User: The target is the Coenzyme Q-binding protein COQ10 START domain-containing protein from Ascidiaceihabitans, and the binder is a 67-residue minibinder.
Target sequence: MPRTVTLTHDYPAPARPVWDIATDIDSYKEAMGKLIVFDGLPSGTISEGQTLDVRVSLFGIMPWQDYSMTVETCDHTAMTFQSDEKGAGIKSWRHHLSVIDTPTGSRLIDSVEIDAGALTFFFAWWAGIVYRARHKPRLRMLARGGWSDSPA
Starting binder sequence: MTFEEFKEEHKEEFELMKEALEDYLDDDPDEFIEDLKDFIENDEDVRAAFDENPEKFLMEFSFPGIN

Folding the sequences together gives this model.
Amino acid sequence: MPRTVTLTHDYPAPARPVWDIATDIDSYKEAMGKLIVFDGLPSGTISEGQTLDVRVSLFGIMPWQDYSMTVETCDHTAMTFQSDEKGAGIKSWRHHLSVIDTPTGSRLIDSVEIDAGALTFFFAWWAGIVYRARHKPRLRMLARGGWSDSPA
Amino acid sequence: MTFEEFKEEHKEEFELMKEALEDYLDDDPDEFIEDLKDFIENDEDVRAAFDENPEKFLMEFSFPGIN
């Protein structure tokens, strides 16, 4: 049975800068830092219909495995994104991302539907870690661009 | 092989994981290790995957969820 995991993260910047770093592939690589290393990931901004076929390694020291993502929809005006991702023991990993403005900045919303068969609950737990792990790096990127924590 | 024996065999990898999690999350990295242990000890499907090939099981943490 598939399981849906939803996470929200607040940022002191308007939605547009947050969306820009979330959809810029080099910024995404920076947000993953030393946790997961990529081979074959291109530069640029993700776009609707794009397929990314890459290899990934935990810390760059564990054996490499294949991973792919297809961008099903990507609306840079509405700041919404939907992908289908595959790799390892995952049967289905369907990720929706949106960024909206708030009175004090913006909110990024991740919603992922996961089917990993008998391991679905385990991968849902891992998804919670992976998506939470991007928040601090993104706060740092926004601060470098002049967007720091809201003063009050 | 017990989870503790596996962790000792791969202590460098587990220390790197804890350092990365500490950098990125406010959570206590030892809580992550305990949750993983609980999965392996108490979830029969996770246990079966771990027993079949512990090295391959550790590789599953490389699934990135791009974006």
């Amino acid at each position: 049975m598939p399981r849906t995991v939803t996470l929200t993260h607040d940022y002191p910047a308007p939605a547009r800068p947050v969306w820009d770093i979330a959809t810029d592939i080099d910024s995404y690589k920076e947000a993953m830092g030393k946790l997961i290393v990529f081979d074959g990931l291109p530069s640029g901004t993700i776009s609707e219909g794009q397929t990314l076929d890459v290899r990934v390694s935990l810390f760059g020291i564990m054996p490499w495995q294949d991973y792919s993502m297809t961008v099903e929809t990507c609306d840079h005006t509405a700041m919404t994104f939907q992908s289908d991702e595959k790799g390892a023991g995952i049967k289905s990993w369907r990720h929706h991302l949106s960024v909206i403005d708030t009175p004090t900045g913006s909110r990024l919303i991740d919603s992922v539907e996961i089917d990993a068969g008998a391991l679905t609950f385990f991968f849902a737990w891992w998804a919670g870690i992976v998506y939470r792990a991007r928040h601090k790096p993104r706060l740092r990127m926004l601060a470098r661009g002049g967007w720091s924590d809201s003063p009050a | 092989m017990t989870f503790e024996e596996f962790k000792e065999e791969h202590k460098e990898e587990f220390e790197l994981m804890k350092e990365a999690l500490e950098d990125y999350l406010d959570d206590d990295p030892d809580e992550f290790i305990e949750d993983l242990k609980d999965f392996i000890e108490n979830d029969e499907d996770v246990r079966a995957a771990f027993d079949e090939n512990p090295e391959k099981f550790l590789m599953e943490f490389s699934f990135p969820g791009i974006n």
The structures here are computed, and the effect of each sequence change is inferred from how a structure prediction model scores the interface; nothing is measured. The starting binder is the first working design. Take a variant with three mutations: L to M at position 16 and D to H at position 45, both on helices, and I to T at position 66, in the C-terminal loop. How does it compare?

Model: Predicted binding is essentially unchanged, so the working design stays as it is. In the binder, M16 still packs against the target's F59 and adds I61, while H45 keeps D45's contact with A118. I66 sits among the target's Y28, F38, Y67 and M69; T66 keeps only M69 of these and picks up F81, E85 and H95. Its backbone hydrogen bonds to Y67, E85 and H95 persist, which may help the smaller, more polar side chain to be tolerated.

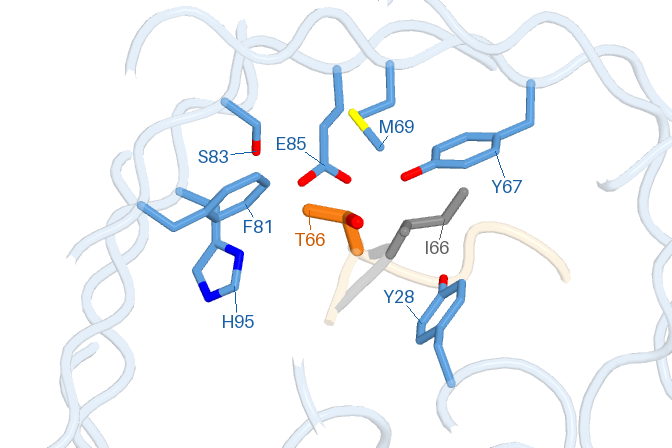
Close-up of I66T, with the old side chain in gray, the new one in orange and target residues including Y28, Y67, M69 and H95 in blue. Only one of the repeated predictions is pictured each time, with dashes for its possible hydrogen bonds; the text counts only contacts that most of the models share.

User: Next door, at the binder's last residue, N67 hydrogen-bonds through its side chain to the backbone of the target's A22 and packs on F81. What does N to I at position 67 do?

Model: It neither outperforms nor underperforms the working design in silico, and it isn't carried forward. I67 gives up the side-chain hydrogen bond to A22 but gains packing on the target's Y28 and I46, keeping F81 and the backbone hydrogen bond to R134. A plausible reading is that added greasy contact offsets the lost polar one. Neighboring I66 also loses backbone hydrogen bonds to Y67 and H95.

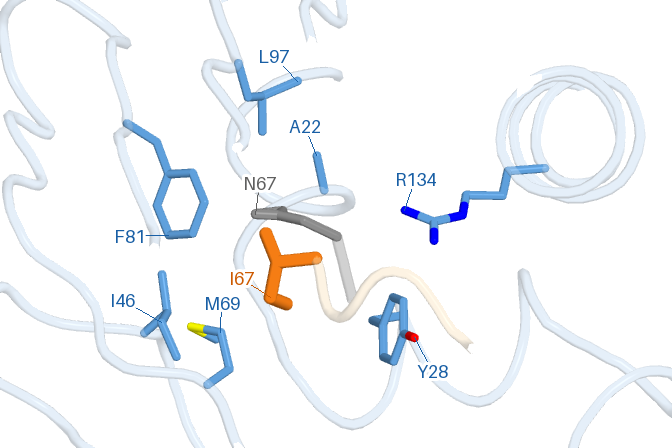
Close-up of N67I, with the target's A22, Y28, I46, F81 and R134 among the residues drawn.

User: Now three binder phenylalanines change together: F to M at position 39 on helix 2, F to P at position 61 on helix 4, and F to L at position 63 in the loop that follows. Is that better or worse?

Model: This variant is predicted to bind far more weakly, and the working design is kept. M39 holds all of F39's contacts, with the target's F121, F122 and W125. P61 loses L58 and W125, keeping F122 and W126. L63 loses K86, G87, I90 and W93, along with a backbone hydrogen bond to W126. The likely cost is lost aromatic surface at 61 and 63, though the three mutations can't be separated here.

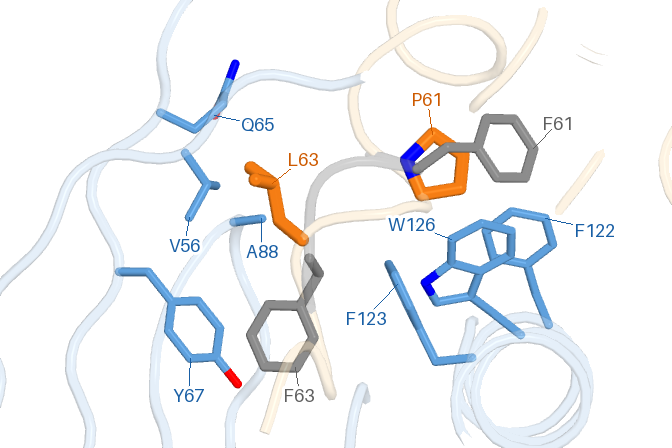
Close-up of F63L and F61P, with the target's Y67, A88, F122 and W126 among the residues drawn.

User: What if position 63 stays aromatic? This variant has F to Y at position 63, with F to R at position 57 and S to A at position 62, both on helix 4.

Model: It also underperforms the working design by a wide margin in silico, and it is dropped. R57 has no steady contact with the target, where F57 packs on F122; a charged side chain probably suits that greasy spot poorly. A62 loses S62's hydrogen bond to Q65. Y63 keeps Y67 but turns to I36 and V56, leaving K86, G87, I90 and W93. Which mutation costs most is unclear.

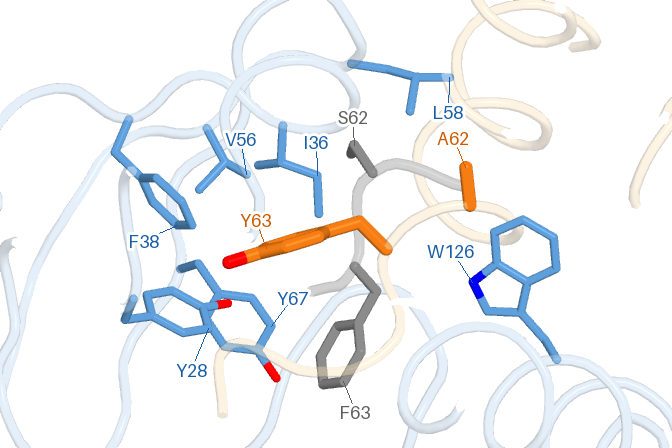
Close-up of F63Y and S62A, with the target's I36, V56, L58, Y67 and W126 among the residues drawn.

User: Consider a single mutation on helix 3: V to Y at position 46. In the working design, V46 packs on the target's F122. Does a larger aromatic do more there?

Model: No, predicted binding is sharply reduced, and V46 remains. The model doesn't place the variant reliably, so its contacts can't explain the drop. One possible reason is size: tyrosine is much bulkier than valine and may not be accommodated beside F122.

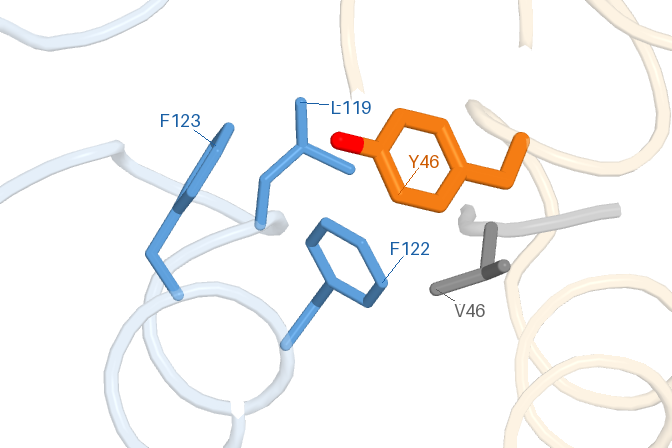
Close-up of V46Y, with the target's L119, F122 and F123 drawn.

User: Here is a variant with more aromatic bulk: M to Y at position 17 on helix 1, D to Y at position 35 on helix 2, and F to W at position 61 on helix 4. How does it fare?

Model: It is predicted to bind far more weakly than the working design, which carries on unaltered. M17 packs on the target's F59, D35 on W125, and F61 on L58, F122, W125 and W126. The variant has no dependable predicted placement, so what replaces those contacts is unknown. Added bulk at three sites at once may be hard to fit, but no single mutation can be blamed.

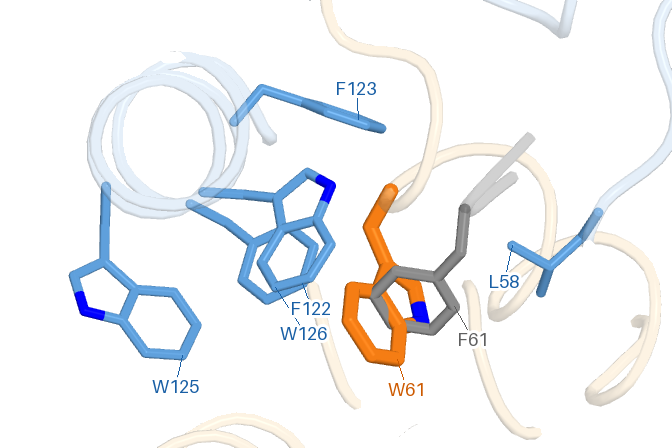
Close-up of F61W, with the target's L58, F122, F123, W125 and W126 drawn.

User: L21, on helix 1 of the binder, makes only slight contact with the target's I129. What happens with L to K at position 21?

Model: The variant underperforms the working design in silico, so L21 stays. K21 brings a positive charge close to the target's R132, which is also positive. Repulsion between the two is the probable reason. A position with little contact can still be sensitive to charge.

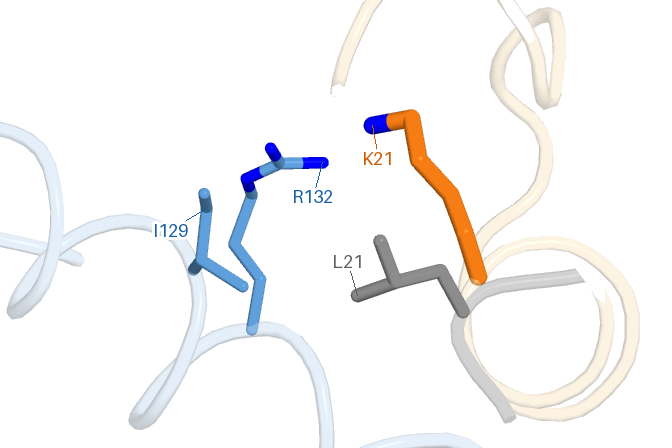
Close-up of L21K, with the target's I129 and R132 drawn.

User: Two more helix 1 mutations come together: M to L at position 17, and Y to L at position 24. Y24 hydrogen-bonds through its side chain to the backbone of the target's K34. Can the binder do without that?

Model: Apparently so: this variant is predicted to bind more tightly, and it becomes the working design. L17 still packs on the target's F59, and L24 keeps Y24's packing on A133 and P137 while losing the hydrogen bond. Nearby, the binder's D23 adds a salt bridge with R140 to the one it has with K34. Leucine probably suits these greasy contacts, but the pair was changed together, so the gain can't be assigned to either.

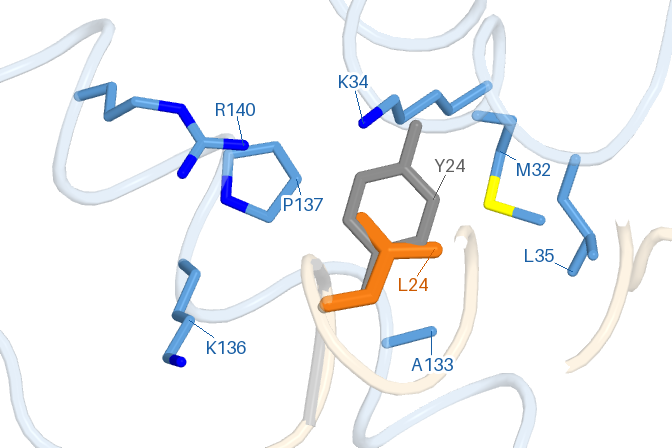
Close-up of Y24L, with the target's K34, L35, A133, P137 and R140 among the residues drawn.

User: With L17 and L24 in place, the next variant alters charge: E to D at position 13 and D to N at position 23 on helix 1, and F to E at position 32 on helix 2. What is the effect?

Model: Predicted binding is reduced, and none of the three is kept. D13 still packs on the target's M62. N23, now neutral, loses the salt bridges with K34 and R140 and only grazes K136. E32 gains a salt bridge with R132 but loses packing on W125, keeping I129. The new charge pair evidently doesn't make up for the combined losses, though their separate shares are unknown.

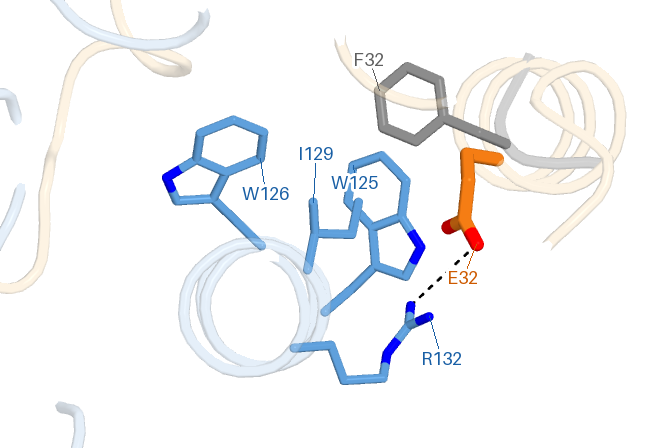
Close-up of F32E, with the target's W125, W126, I129 and R132 drawn.

User: Back to position 46, this time with a polar residue: V to Q there, together with E to R at position 13. V46 now packs on the target's L119 as well as F122. Does glutamine hold on?

Model: Not well. The variant is predicted to bind far more weakly, and the working design is unchanged. Q46 makes only slight contact with A118, F121 and F122, a likely result of putting a polar side chain against a greasy surface. R13 still packs on the target's M62, but its reversed charge could matter too, so the blame isn't settled.

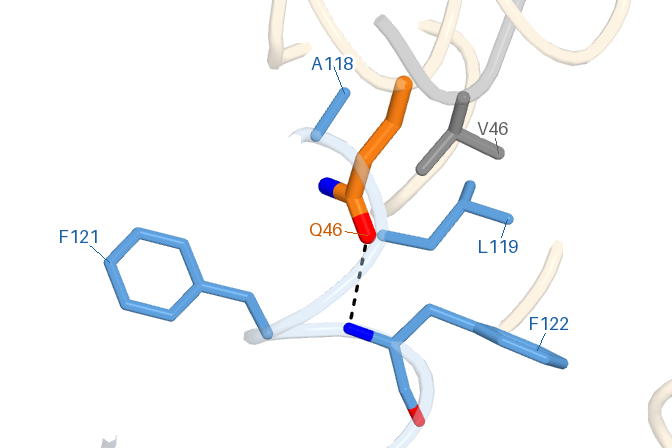
Close-up of V46Q, with the target's A118, L119, F121 and F122 drawn.

User: What about trimming an aromatic? F to A at position 61 on helix 4 is paired with L to K at position 17 on helix 1.

Model: That pair does far worse than the working design in silico, and both mutations are discarded. A61 keeps the target's F122 but loses L58 and W126, gaining a backbone hydrogen bond to W126. K17 still packs on F59. The small alanine likely leaves too little surface against the target's aromatics, although lysine's charge at 17 may add to the cost.

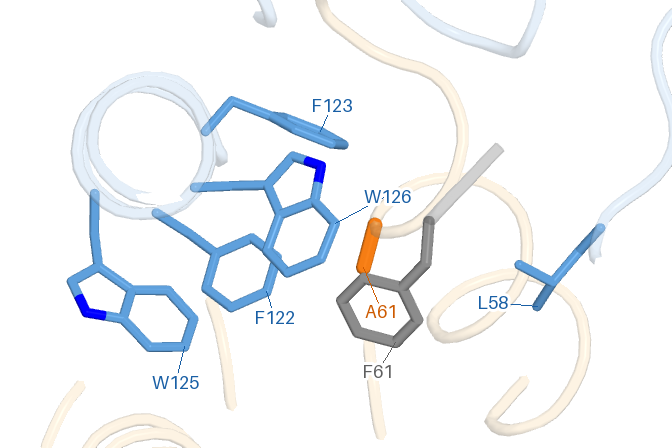
Close-up of F61A, with the target's L58, F122, F123, W125 and W126 drawn.

User: Here is a set of mutations at three buried-looking contacts: L to V at position 16, L to M at position 36, and F to H at position 57. How does this one compare?

Model: Predicted binding is far weaker, so the working design stands. V16 keeps its contact with the target's F59. M36 loses F122 and only grazes W125, while H57 swaps F122 for a slight touch on L119. Less greasy contact with F122 is a reasonable explanation, but the three mutations aren't tested apart.

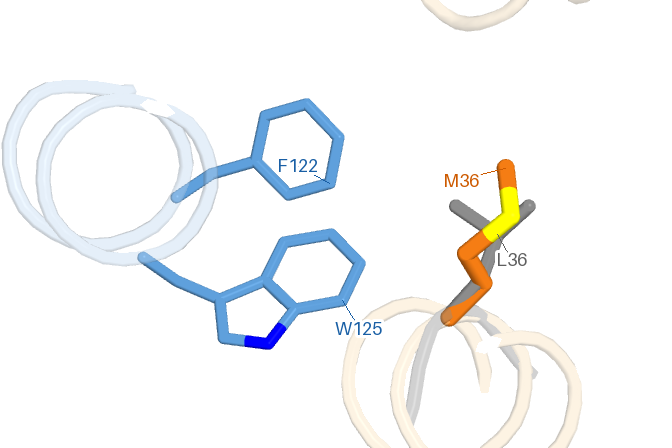
Close-up of L36M, with the target's F122 and W125 drawn.

User: Position 46 once more, with a side chain that stays aliphatic: V to L, alongside L to M at position 58 on helix 4. Does the closer match help?

Model: It doesn't; the variant is predicted to bind more weakly, though the drop is smaller than with Y46 alone or with the Q46 pair. L46 retains the target's L119 and F122, and M58 retains M62. However, the binder's L36 and F39 lose F122, and A49 loses L119. Leucine's extra size may disturb its neighbors, but M58 is a possible contributor. V46 and L58 stay.

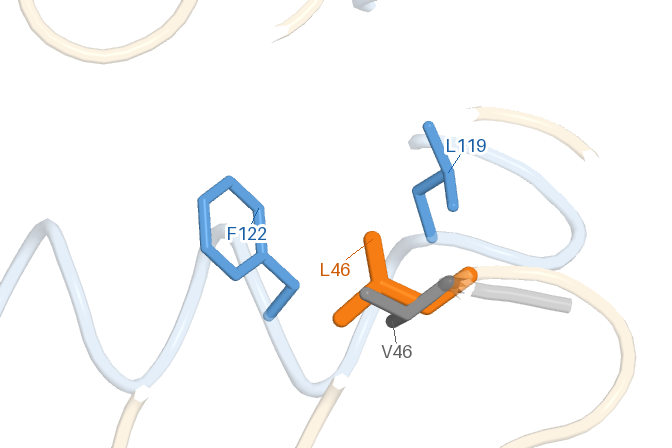
Close-up of V46L, with the target's L119 and F122 drawn.

User: M59, on helix 4, packs on the target's P63 and makes a backbone hydrogen bond to Q65. What does M to F at position 59 do on its own?

Model: It underperforms the working design in silico and isn't adopted. F59 of the binder packs on the target's M62 instead of P63, and the backbone hydrogen bond to Q65 disappears. The binder's D23 also loses its salt bridge with K34. The stiffer aromatic may fit less well here than flexible methionine.

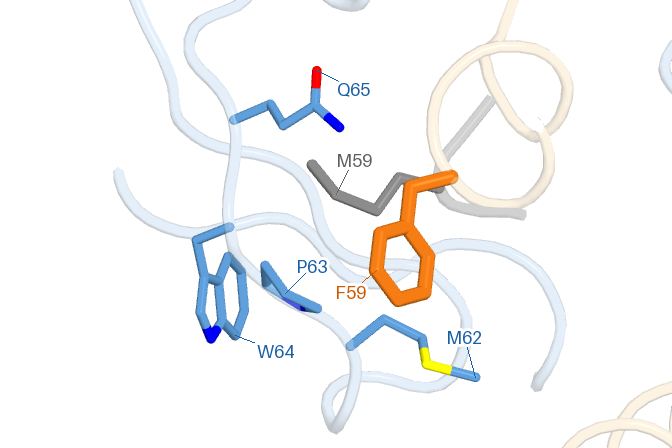
Close-up of M59F, with the target's M62, P63, W64 and Q65 drawn.

User: In the C-terminal loop, P64 packs on the target's F38, V56 and Y67. How does P to V at position 64 turn out?

Model: The variant outperforms the working design in silico and replaces it. V64 trades those three contacts for M32, I36, W126 and V130 on the target. It keeps the backbone hydrogen bond to R134 and loses the one to Y28. Valine's aliphatic side chain probably suits this largely greasy patch, and as a lone mutation it can be credited with the gain.

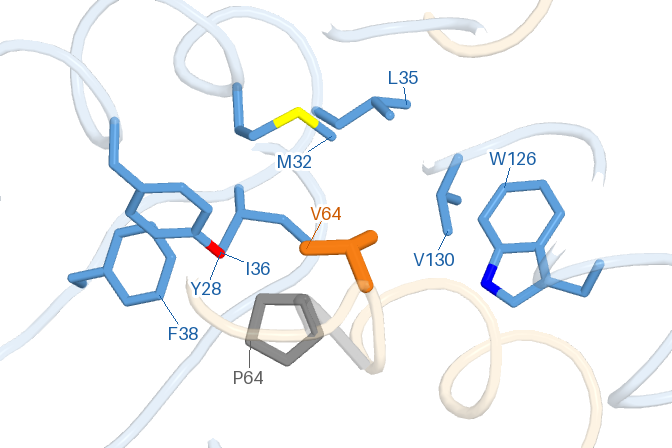
Close-up of P64V, with the target's M32, L35, I36, W126 and V130 among the residues drawn.

User: With V64 carried forward, two familiar positions change together: V to W at position 46 and F to D at position 61. What is predicted?

Model: Much weaker binding, so both original residues remain. The variant has no trustworthy predicted placement, and its contacts therefore explain nothing directly. Before the change, V46 packs on the target's F122, and F61 on L58, F122 and W126. A negative charge among those greasy residues is likely unfavorable, and tryptophan at 46 may be too large; the two effects can't be divided.

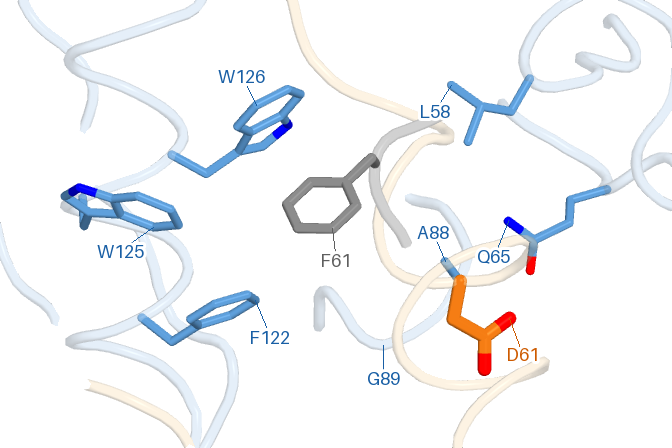
Close-up of F61D, with the variant laid onto the earlier design's pose and the target's L58, F122, W125 and W126 among the residues drawn.

User: F63 now packs on the target's Y67, E85, K86, G87, I90 and W93. Try F to H at position 63 alone.

Model: Predicted binding is about the same, so F63 is kept for now. H63 packs on Y67, G87, I90 and W93, and keeps the backbone hydrogen bond to W126. It loses packing on E85 and K86 but gains a side-chain hydrogen bond to Y67. Histidine is both aromatic and polar, which may be why the exchange roughly balances.

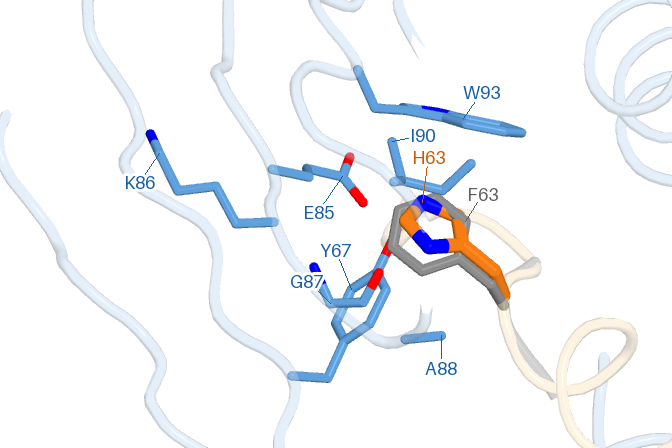
Close-up of F63H, with the target's Y67, E85, K86, G87, I90 and W93 among the residues drawn.

User: And the larger aromatic at the same place, F to W at position 63?

Model: This one is predicted to bind more weakly, and it is set aside. W63 keeps every contact F63 makes, so the loss isn't explained at the position itself. Elsewhere, the binder's E60 loses a hydrogen bond to the backbone of G89, and V64 loses W126. Tryptophan's extra size might cause those shifts, but that is only a guess.

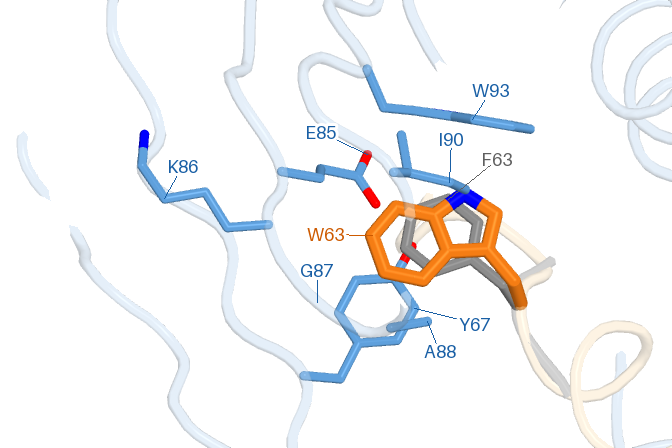
Close-up of F63W, with the target's Y67, E85, K86, G87, I90 and W93 among the residues drawn.

User: Now F to H at position 63 returns with two partners: D to E at position 27, in the loop after helix 1, and E to L at position 60 on helix 4. Does the company matter?

Model: It seems to: the trio is predicted to bind more tightly and becomes the working design. E27 keeps D27's salt bridge with the target's R132. L60 gives up E60's hydrogen bond to the backbone of G89 but packs on F122 as well as F123, a sensible place for a greasy side chain. H63 hydrogen-bonds to Y67 and to the backbone of G87. Since H63 alone changes little, the gain probably depends on E27, L60 or the combination.

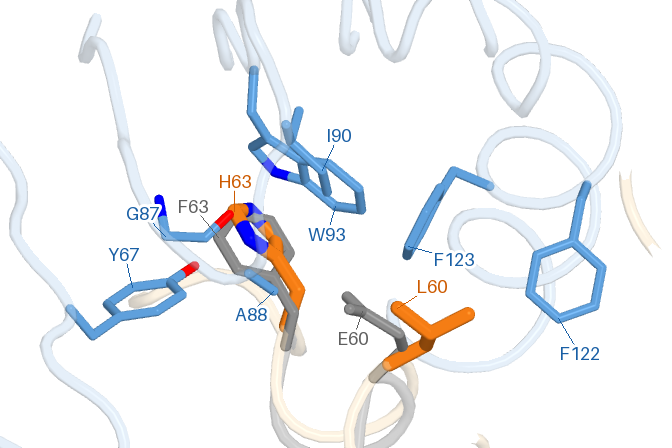
Close-up of F63H and E60L, with the target's Y67, G87, I90, W93, F122 and F123 among the residues drawn.

User: Which design is the overall best, and how does it differ from the start?

Model: It is this last working design, predicted to bind far more tightly than the starting binder. It carries L17, L24, E27, L60, H63 and V64.
Final binder sequence: MTFEEFKEEHKEEFELLKEALEDLLDEDPDEFIEDLKDFIENDEDVRAAFDENPEKFLMLFSHVGIN

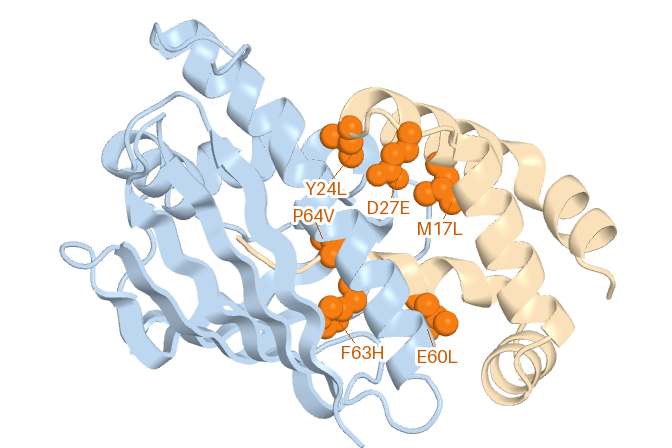
The whole final complex, with the target in pale blue, the binder in pale orange and the side chains that differ from the start shown as orange spheres.

User: So what does this target want from a binder?

Model: The predictions favor a greasy core facing the target's F122, W125 and W126. The binder's F32, L36, F39, V46, F57, L60 and F61 supply it. F61 looks demanding: P, W, A and D all appear in variants that fare far worse, though always with other mutations. V46 seems to need a compact aliphatic side chain. Tyrosine alone is strongly unfavorable there, and the variants containing Q, L or W also lose ground.

On helix 1, leucine at 17 and 24 is favored as a pair, packing on the target's F59 and on A133 and P137. Around this greasy contact, acidic residues suit the target's basic ones: D23 faces K34 and R140, D26 faces K136, and E27 faces R132. A positive charge at 21, near R132, is best avoided.

In the C-terminal stretch, M59 is preferred over phenylalanine, and V64 over proline. Position 63 accepts F or H about equally when changed alone, while W is worse; L and Y appear only in mixed variants that do badly. The final residues are more forgiving: I67 is neutral alone, and T66 is neutral alongside two other mutations. Backbone hydrogen bonds there, notably to R134, may help hold the loop.

Overall, the predictions favor keeping the aromatic and aliphatic core, matching acids to the target's basic rim, and avoiding charge or excess bulk in the core. Whether any of these designs truly binds remains unknown.